User: What surface does this nanobody cover on its target, the archaeal small ribosomal subunit protein eS17?

Target: MGNIRTSFVKRLARELVETHQGVFTADFEENKKLVMEHSTVSTKHLRNKIAGYVTRIVRLEQTQQ

Starting nanobody: QVQLVESGGGLVQPRGSLRLSCAASGFTFSRYPMSWYRQAPGKEREMVSTILRSGDDTNYSDSVKGRFTISRDNAKNTVYLHMNSLKPEDTAVYYCNAQLERSGPWGQGTQVTVSS

Here is the predicted structure of the unmutated complex.
């Protein structure tokens, strides 16, 4: 199964948040659904990793305001 | 209005090659990561490859690594998928997407058929 670099996942997550303003939330479970609807990956693990970084980015943005 | 138009598909023999193109309009293409997806009959649509907005980092699913190459030309608002060493298992409709909205838009896709 694929070895996807953590740095790629982090960078993709940042680009998704920046390009999808107002779409992702601070709720991990909702973000899993949103990532799953817009991408198909070979494992649930990868979808969860992307959703995790997206959630962290959104939560961080909310606390810095 | 966002439009995504895939082209370049066709019928090829095993171990053949194809180059797919996706022309994008209606948004600032250079600001978005782009992905290629494929969907075979009766199966879920799956991500094949992703390229970051600058074009300098890419990812591939295990089933296509070493055979497919994604690239983009931000001046032409176009993303490409160069497919080599094609196998019957690569038969599918191929779509591009910018992850702009939850449900799409999606283009009509381009059919790739690799004879068995």
């Amino acid at each position: 199964m694929g070895n996807i670099r953590t740095s790629f996942v982090k960078r993709l997550a940042r680009e998704l948040v920046e390009t999808h303003q107002g779409v992702f939330t601070a709720d991990f479970e909702e973000n899993k659904k949103l990532v799953m609807e817009h991408s198909t990956v070979s494992t649930k693990h990868l979808r969860n990793k992307i959703a995790g970084y997206v959630t962290r980015i959104v939560r961080l943005e909310q606390t810095q305001q | 209005q966002v439009q995504l138009v895939e082209s370049g598909g066709g019928l090829v023999q095993p171990r053949g090659s194809l180059r797919l193109s996706c022309a994008a309009s209606g948004f600032t293409f250079s600001r978005y990561p782009m992905s290629w997806y494929r969907q075979a009959p009766g199966k879920e649509r799956e991500m094949v490859s992703t390229i970051l907005r600058s074009g300098d980092d890419t990812n591939y699913s295990d089933s296509v690594k070493g055979r497919f190459t994604i690239s983009r030309d931000n001046a032409k608002n176009t993303v490409y998928l160069h497919m080599n060493s094609l196998k019957p298992e690569d038969t599918a409709v191929y779509y591009c997407n910018a992850q702009l909205e939850r449900s799409g838009p999606w283009g009509q896709g381009t059919q790739v058929t690799v004879s068995s």

Reply: It covers a mostly helical surface, where the target's hydrophobic F8 and L12 lie among the charged R5, R11, E15 and E18, with loops alongside. All structures and outcomes here are computed, with binding judged from models of the complex and never measured. Numbering runs sequentially along each chain, without an antibody scheme.

User: What does T to S at position 58 do?

Reply: Predicted binding stays about the same. In CDR2, threonine only grazes the target's R5 and F8. Serine gains a backbone hydrogen bond to R5, but binder D57 loses its salt bridge to target R11, perhaps offsetting it. The start remains the working design.

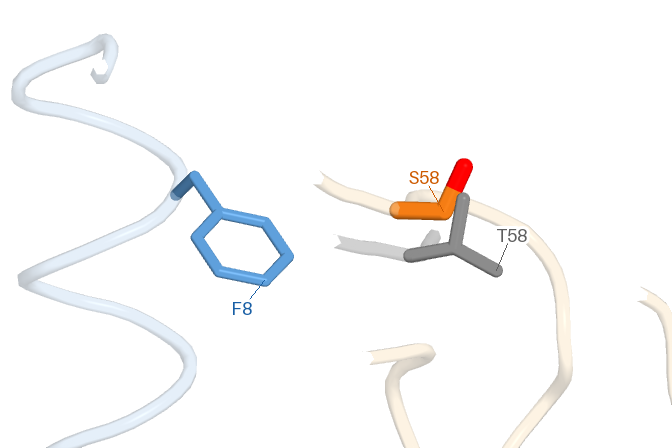
T to S at position 58 near target F8, with the old side chain gray, the new one orange and target residues blue. In every panel, a dashed line is a polar contact in that particular model; the description keeps to bonds found in a majority of the models.

User: And Y to K at position 32, D to G at 57 and T to S at 58 together?

Reply: That design is a far poorer predicted binder. Binder Y32 in CDR1 had rested against target T19, while D57 paired with the target's R5 and R11 and lay against F8. Now the nanobody cannot be placed reliably, and this design alone cannot show which swap is responsible.

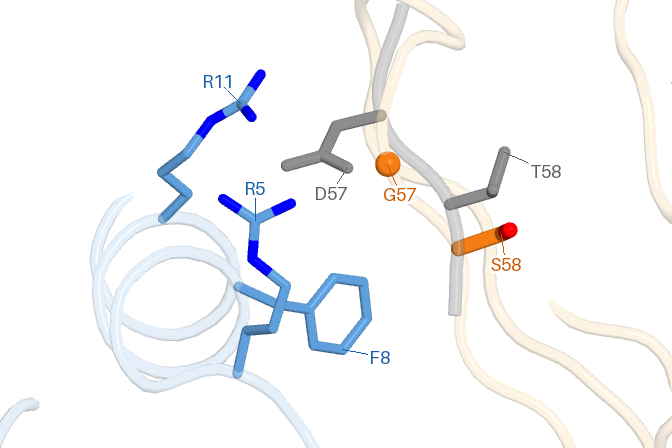
D to G at position 57 and T to S at 58, with target R5, F8 and R11.

User: What about D to S at position 57 alone?

Reply: It too makes a far poorer predicted binder, with no dependable binding arrangement. Serine lacks the charge that paired aspartate with the target's arginines, suggesting that this acid helps anchor CDR2.

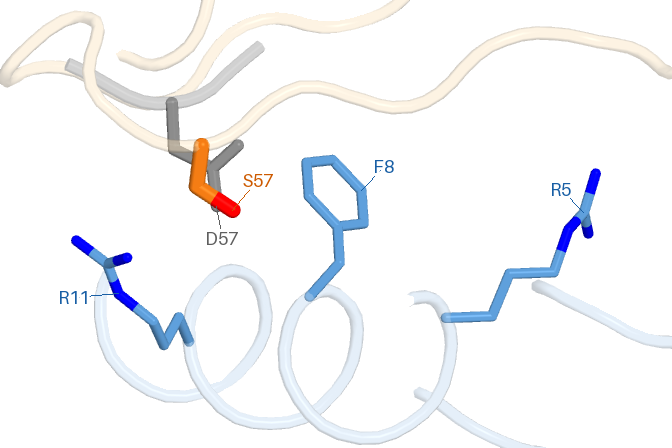
D to S at position 57, with target R5, F8 and R11.

User: How does Q to E at position 99 fare?

Reply: The result is a poorer predicted binder. This CDR3 glutamine skims the target's L16, H20, H38 and S39, whereas glutamate settles against target T40 and hydrogen-bonds to it. Those gains don't explain the decline, though partly burying a charge may be costly.

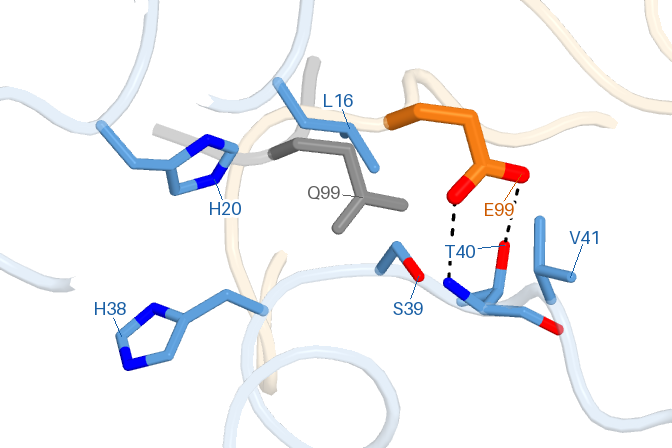
Q to E at position 99, with target L16, H20 and H38 through V41.

User: Suppose we combine P to S at position 33, T to S at 58 and Q to I at 99?

Reply: This is a better predicted binder and becomes the working design. In CDR1, proline lay against the target's L12 and E15; serine instead hydrogen-bonds to E15 through its backbone and hydroxyl. Binder S58 bonds to target R5. Binder I99 nestles against the target's hydrophobic L12 and V41, its backbone bonding to T40.

Elsewhere, binder S54 and A98 gain hydrogen bonds to target R11 and T40 respectively, while CDR2 loses some contact with target E15 and the bridge from D57 to target R11. The swap at 58 was neutral alone, which points toward the other two without separating them.

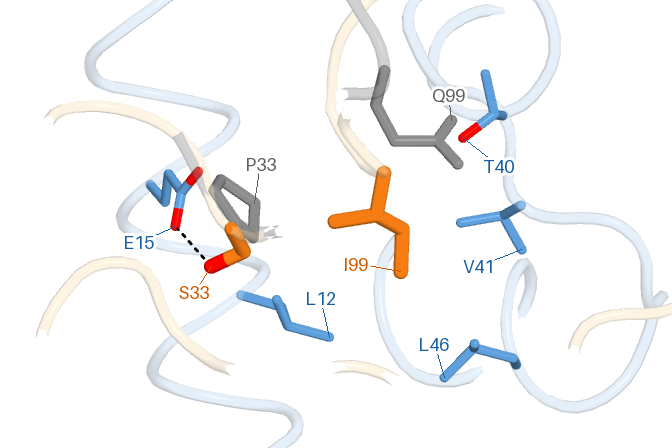
Q to I at position 99 and P to S at 33, the old binder overlaid on the new pose, with target L12, E15, T40 and V41.

User: What happens with L to F at position 52?

Reply: Phenylalanine gives a poorer predicted binder. It meets the target's F8, R11 and L12 just as leucine does, but its CDR2 neighbor D57 loses contact with F8. The larger ring may crowd this patch, and leucine stays.

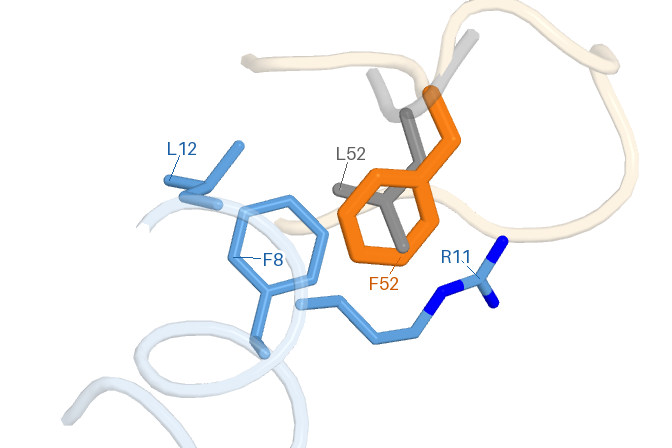
L to F at position 52, with target F8, R11 and L12.

User: And I to R at position 99?

Reply: A poorer predicted binder results. Isoleucine's close fit with target L12 and V41 fades to glancing contact, and the backbone bonds from binder positions 98 and 99 to target T40 disappear. Since glutamate also fared badly, this site seems to prefer an uncharged side chain.

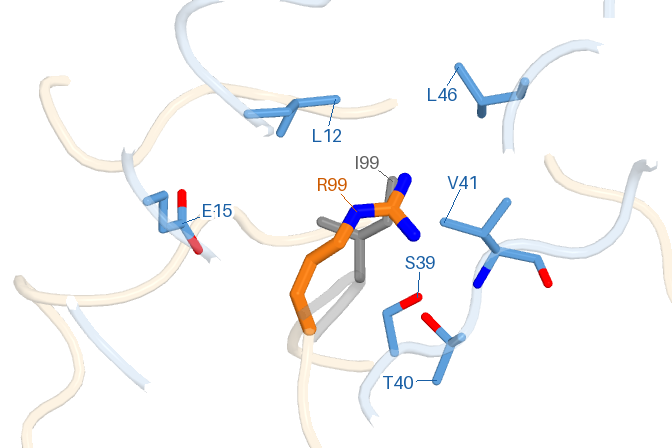
I to R at position 99, with target L12, T40, V41 and L46.

User: What does Y to K at position 32 do by itself?

Reply: It yields a better predicted binder and joins the working design. Here both tyrosine and lysine only brush the target's E15 and T19, so the contacts don't explain the gain. The earlier combination containing this swap was evidently a poor guide to its individual effect.

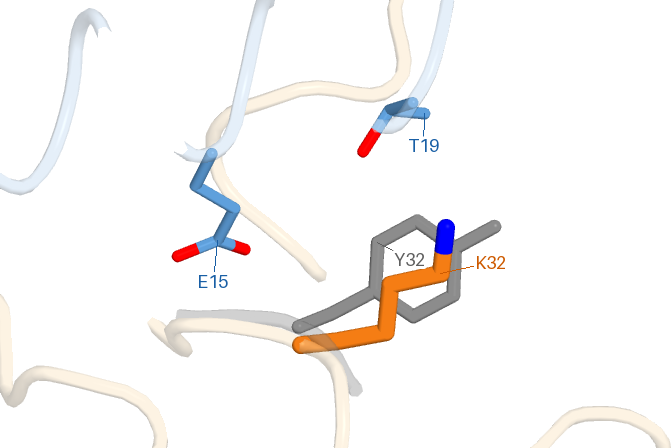
Y to K at position 32, with target E15 and T19.

User: How about R to K at position 53, D to P at 56 and S to H at 58?

Reply: Together they make a far poorer predicted binder. Lysine preserves arginine's contact with target E15 and salt bridge to E18. However, proline removes a salt bridge to target R11, histidine loses the backbone bond to target R5, and binder N59 leaves target I4. These CDR2 losses plausibly matter, but no swap is isolated.

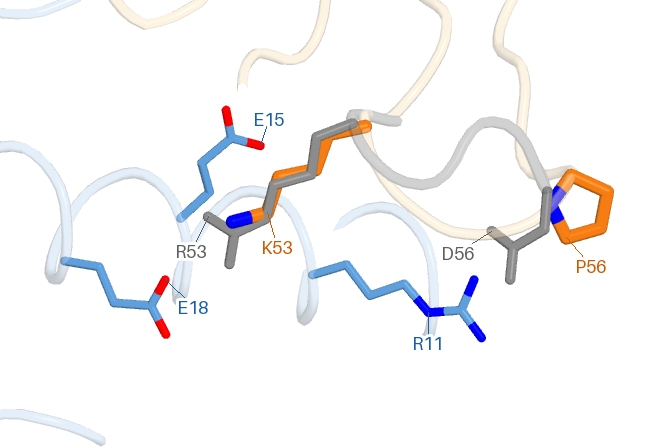
R to K at position 53 and D to P at 56, with target R11, E15 and E18.

User: What follows from L to R at position 100?

Reply: The design is a poorer predicted binder. This CDR3 leucine lies across the target's L12, E15 and L16, with a backbone bond to H20. Arginine trades those for a backbone bond to target T40, while binder I99 loses a bond to T40 and gains contact with target L16. Leucine probably covers the helix's hydrophobic face better.

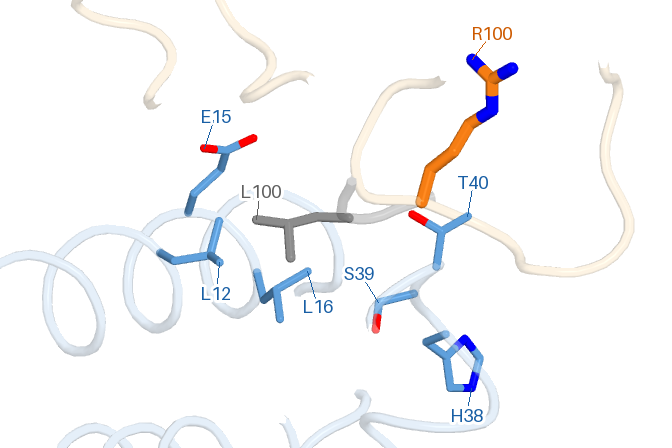
L to R at position 100, with target L12, E15, L16 and T40.

User: And S to D at position 103?

Reply: Predicted binding is essentially unchanged, so the working design keeps serine. Neither residue at this CDR3 position makes lasting contact with the target, which may be why the added charge matters little.

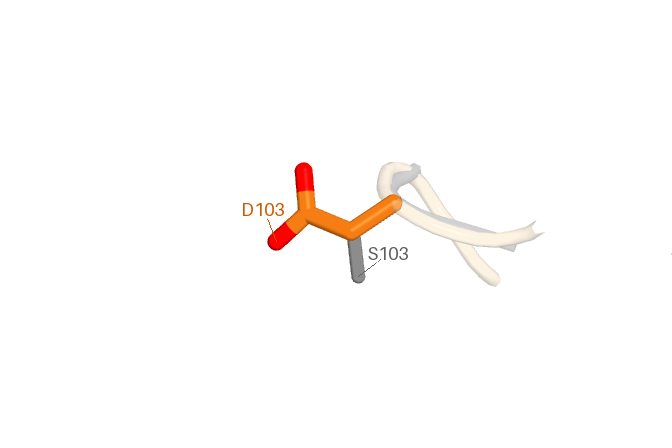
S to D at position 103, with no target residue near enough to draw.

User: What about S to G at position 33?

Reply: Glycine makes it a far poorer predicted binder. The hydrogen bonds from this position to target E15 vanish, and binder S54, I99 and L100 lose contacts with target R11, V41 and L12 respectively. CDR2 regains its earlier contacts with target E15 and R11, but they don't compensate. Offering neither serine's hydroxyl nor proline's packing, glycine may let the interface shift.

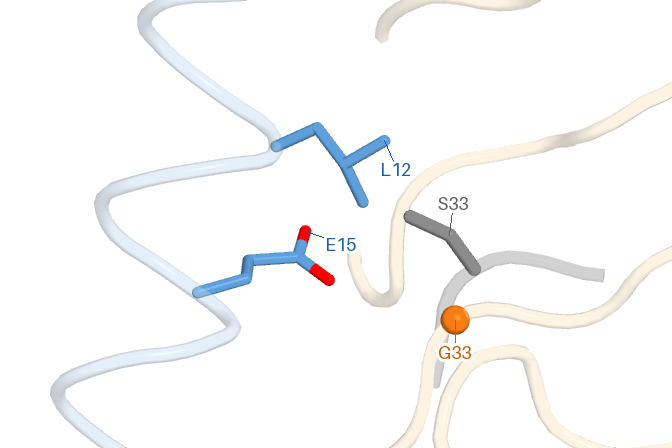
S to G at position 33, with target L12 and E15.

User: Take S to H at position 33, A to N at 98 and R to W at 102. What then?

Reply: They produce a far poorer predicted binder, with no trustworthy placement on the target. Previously, binder S33 bonded to target E15, A98 sat near target T40, and R102 leaned on target H38. Each replacement is bulkier, so crowding is possible, but there are no reliable new contacts to check.

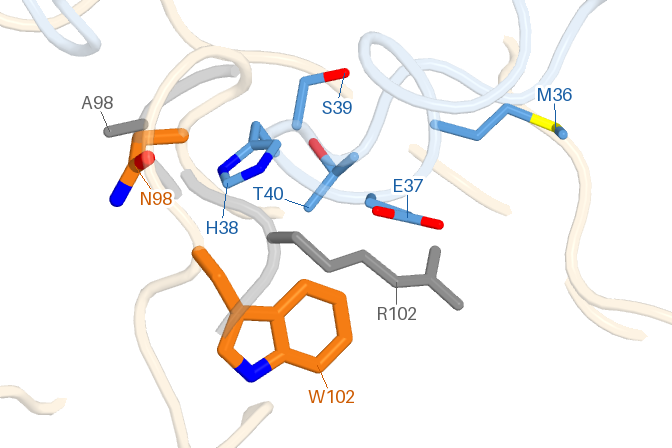
R to W at position 102 and A to N at 98, with target M36 through T40.

User: How do S to K at position 58, E to V at 101 and R to F at 102 fare?

Reply: This combination is a poorer predicted binder. Lysine loses the backbone bond to target R5, valine remains as peripheral as glutamate, and phenylalanine only skims target H38, where arginine fitted closely. Target R11 also exchanges binder S54 and D56 for D57. Changes in either CDR2 or CDR3 could account for the decline.

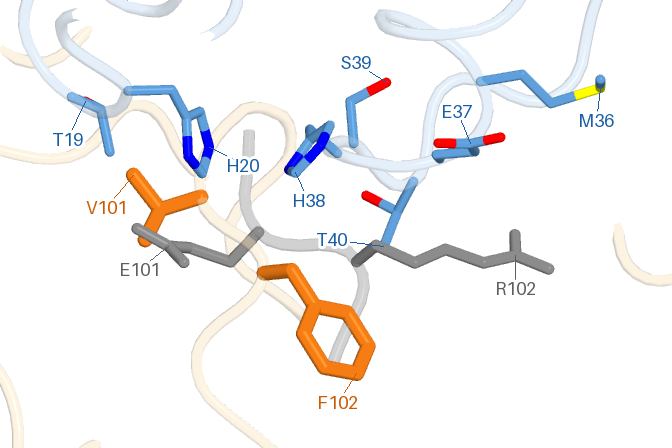
E to V at position 101 and R to F at 102, with target T19, H20 and M36 through T40.

User: And T to Q at position 50, L to E at 52 and R to H at 53?

Reply: That gives a far poorer predicted binder. Glutamine keeps threonine's contact with target F8. Glutamate gains a salt bridge to target R11 but leaves L12, and histidine loses the bridge to target E18. Although binder D57 gains a bond to target S7, S58 loses its bond to target R5, and binder M47 and I99 leave target V41. The new polar contacts seem a poor exchange for these combined losses.

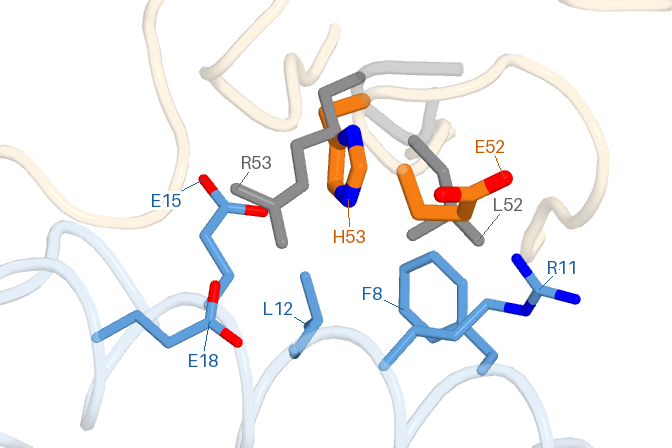
L to E at position 52 and R to H at 53, with target F8, R11, L12, E15 and E18.

User: What does E to D at position 101 do?

Reply: Aspartate makes a better predicted binder and enters the working design. Both acids only graze the target around H20 and H38. The gain appears next door, where binder R102 now hydrogen-bonds to the backbone of the target's M36, H38 and S39. The shorter side chain may let CDR3 settle more closely.

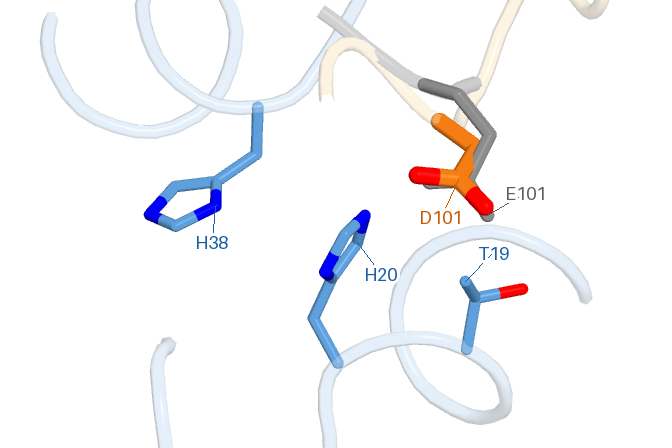
E to D at position 101, with target T19, H20 and H38.

User: Which design is best overall?

Reply: That last one, a far better predicted binder than the start, with a confidently modelled interface. It carries Y to K at position 32, P to S at 33, T to S at 58, Q to I at 99 and E to D at 101.

Final nanobody: QVQLVESGGGLVQPRGSLRLSCAASGFTFSRKSMSWYRQAPGKEREMVSTILRSGDDSNYSDSVKGRFTISRDNAKNTVYLHMNSLKPEDTAVYYCNAILDRSGPWGQGTQVTVSS

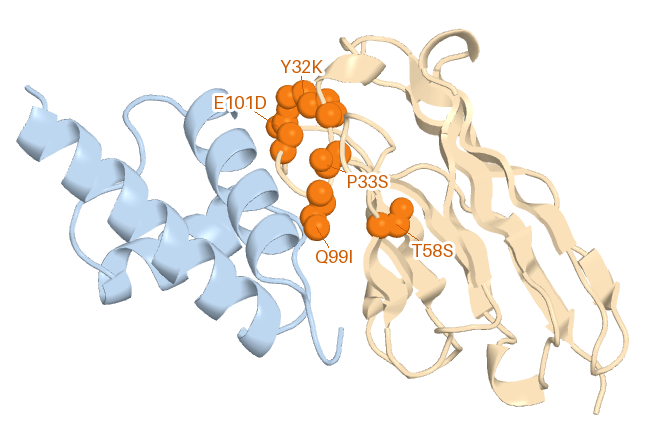
The final complex, with the target pale blue, the binder pale orange and side chains that differ from the start as orange spheres.

User: So what does this target want from a binder?

Reply: The predictions favor aliphatic side chains at binder positions 52, 99 and 100, covering the target's F8, L12, L16 and V41. Around them, they favor complementary charges: acids at 56 and 57 for target R11 and R5, and bases at 31 and 53 for target E18. A small hydrogen-bonding residue at 33 suits target E15, and lysine is preferred to tyrosine at 32.

The target's stretch from M36 to S42 is held by binder I99, by R102 with aspartate beside it, and by framework Y37, M47 and W106. The models argue against removing the acid at 57, or placing glycine at 33, phenylalanine at 52, a charge at 99 or arginine at 100.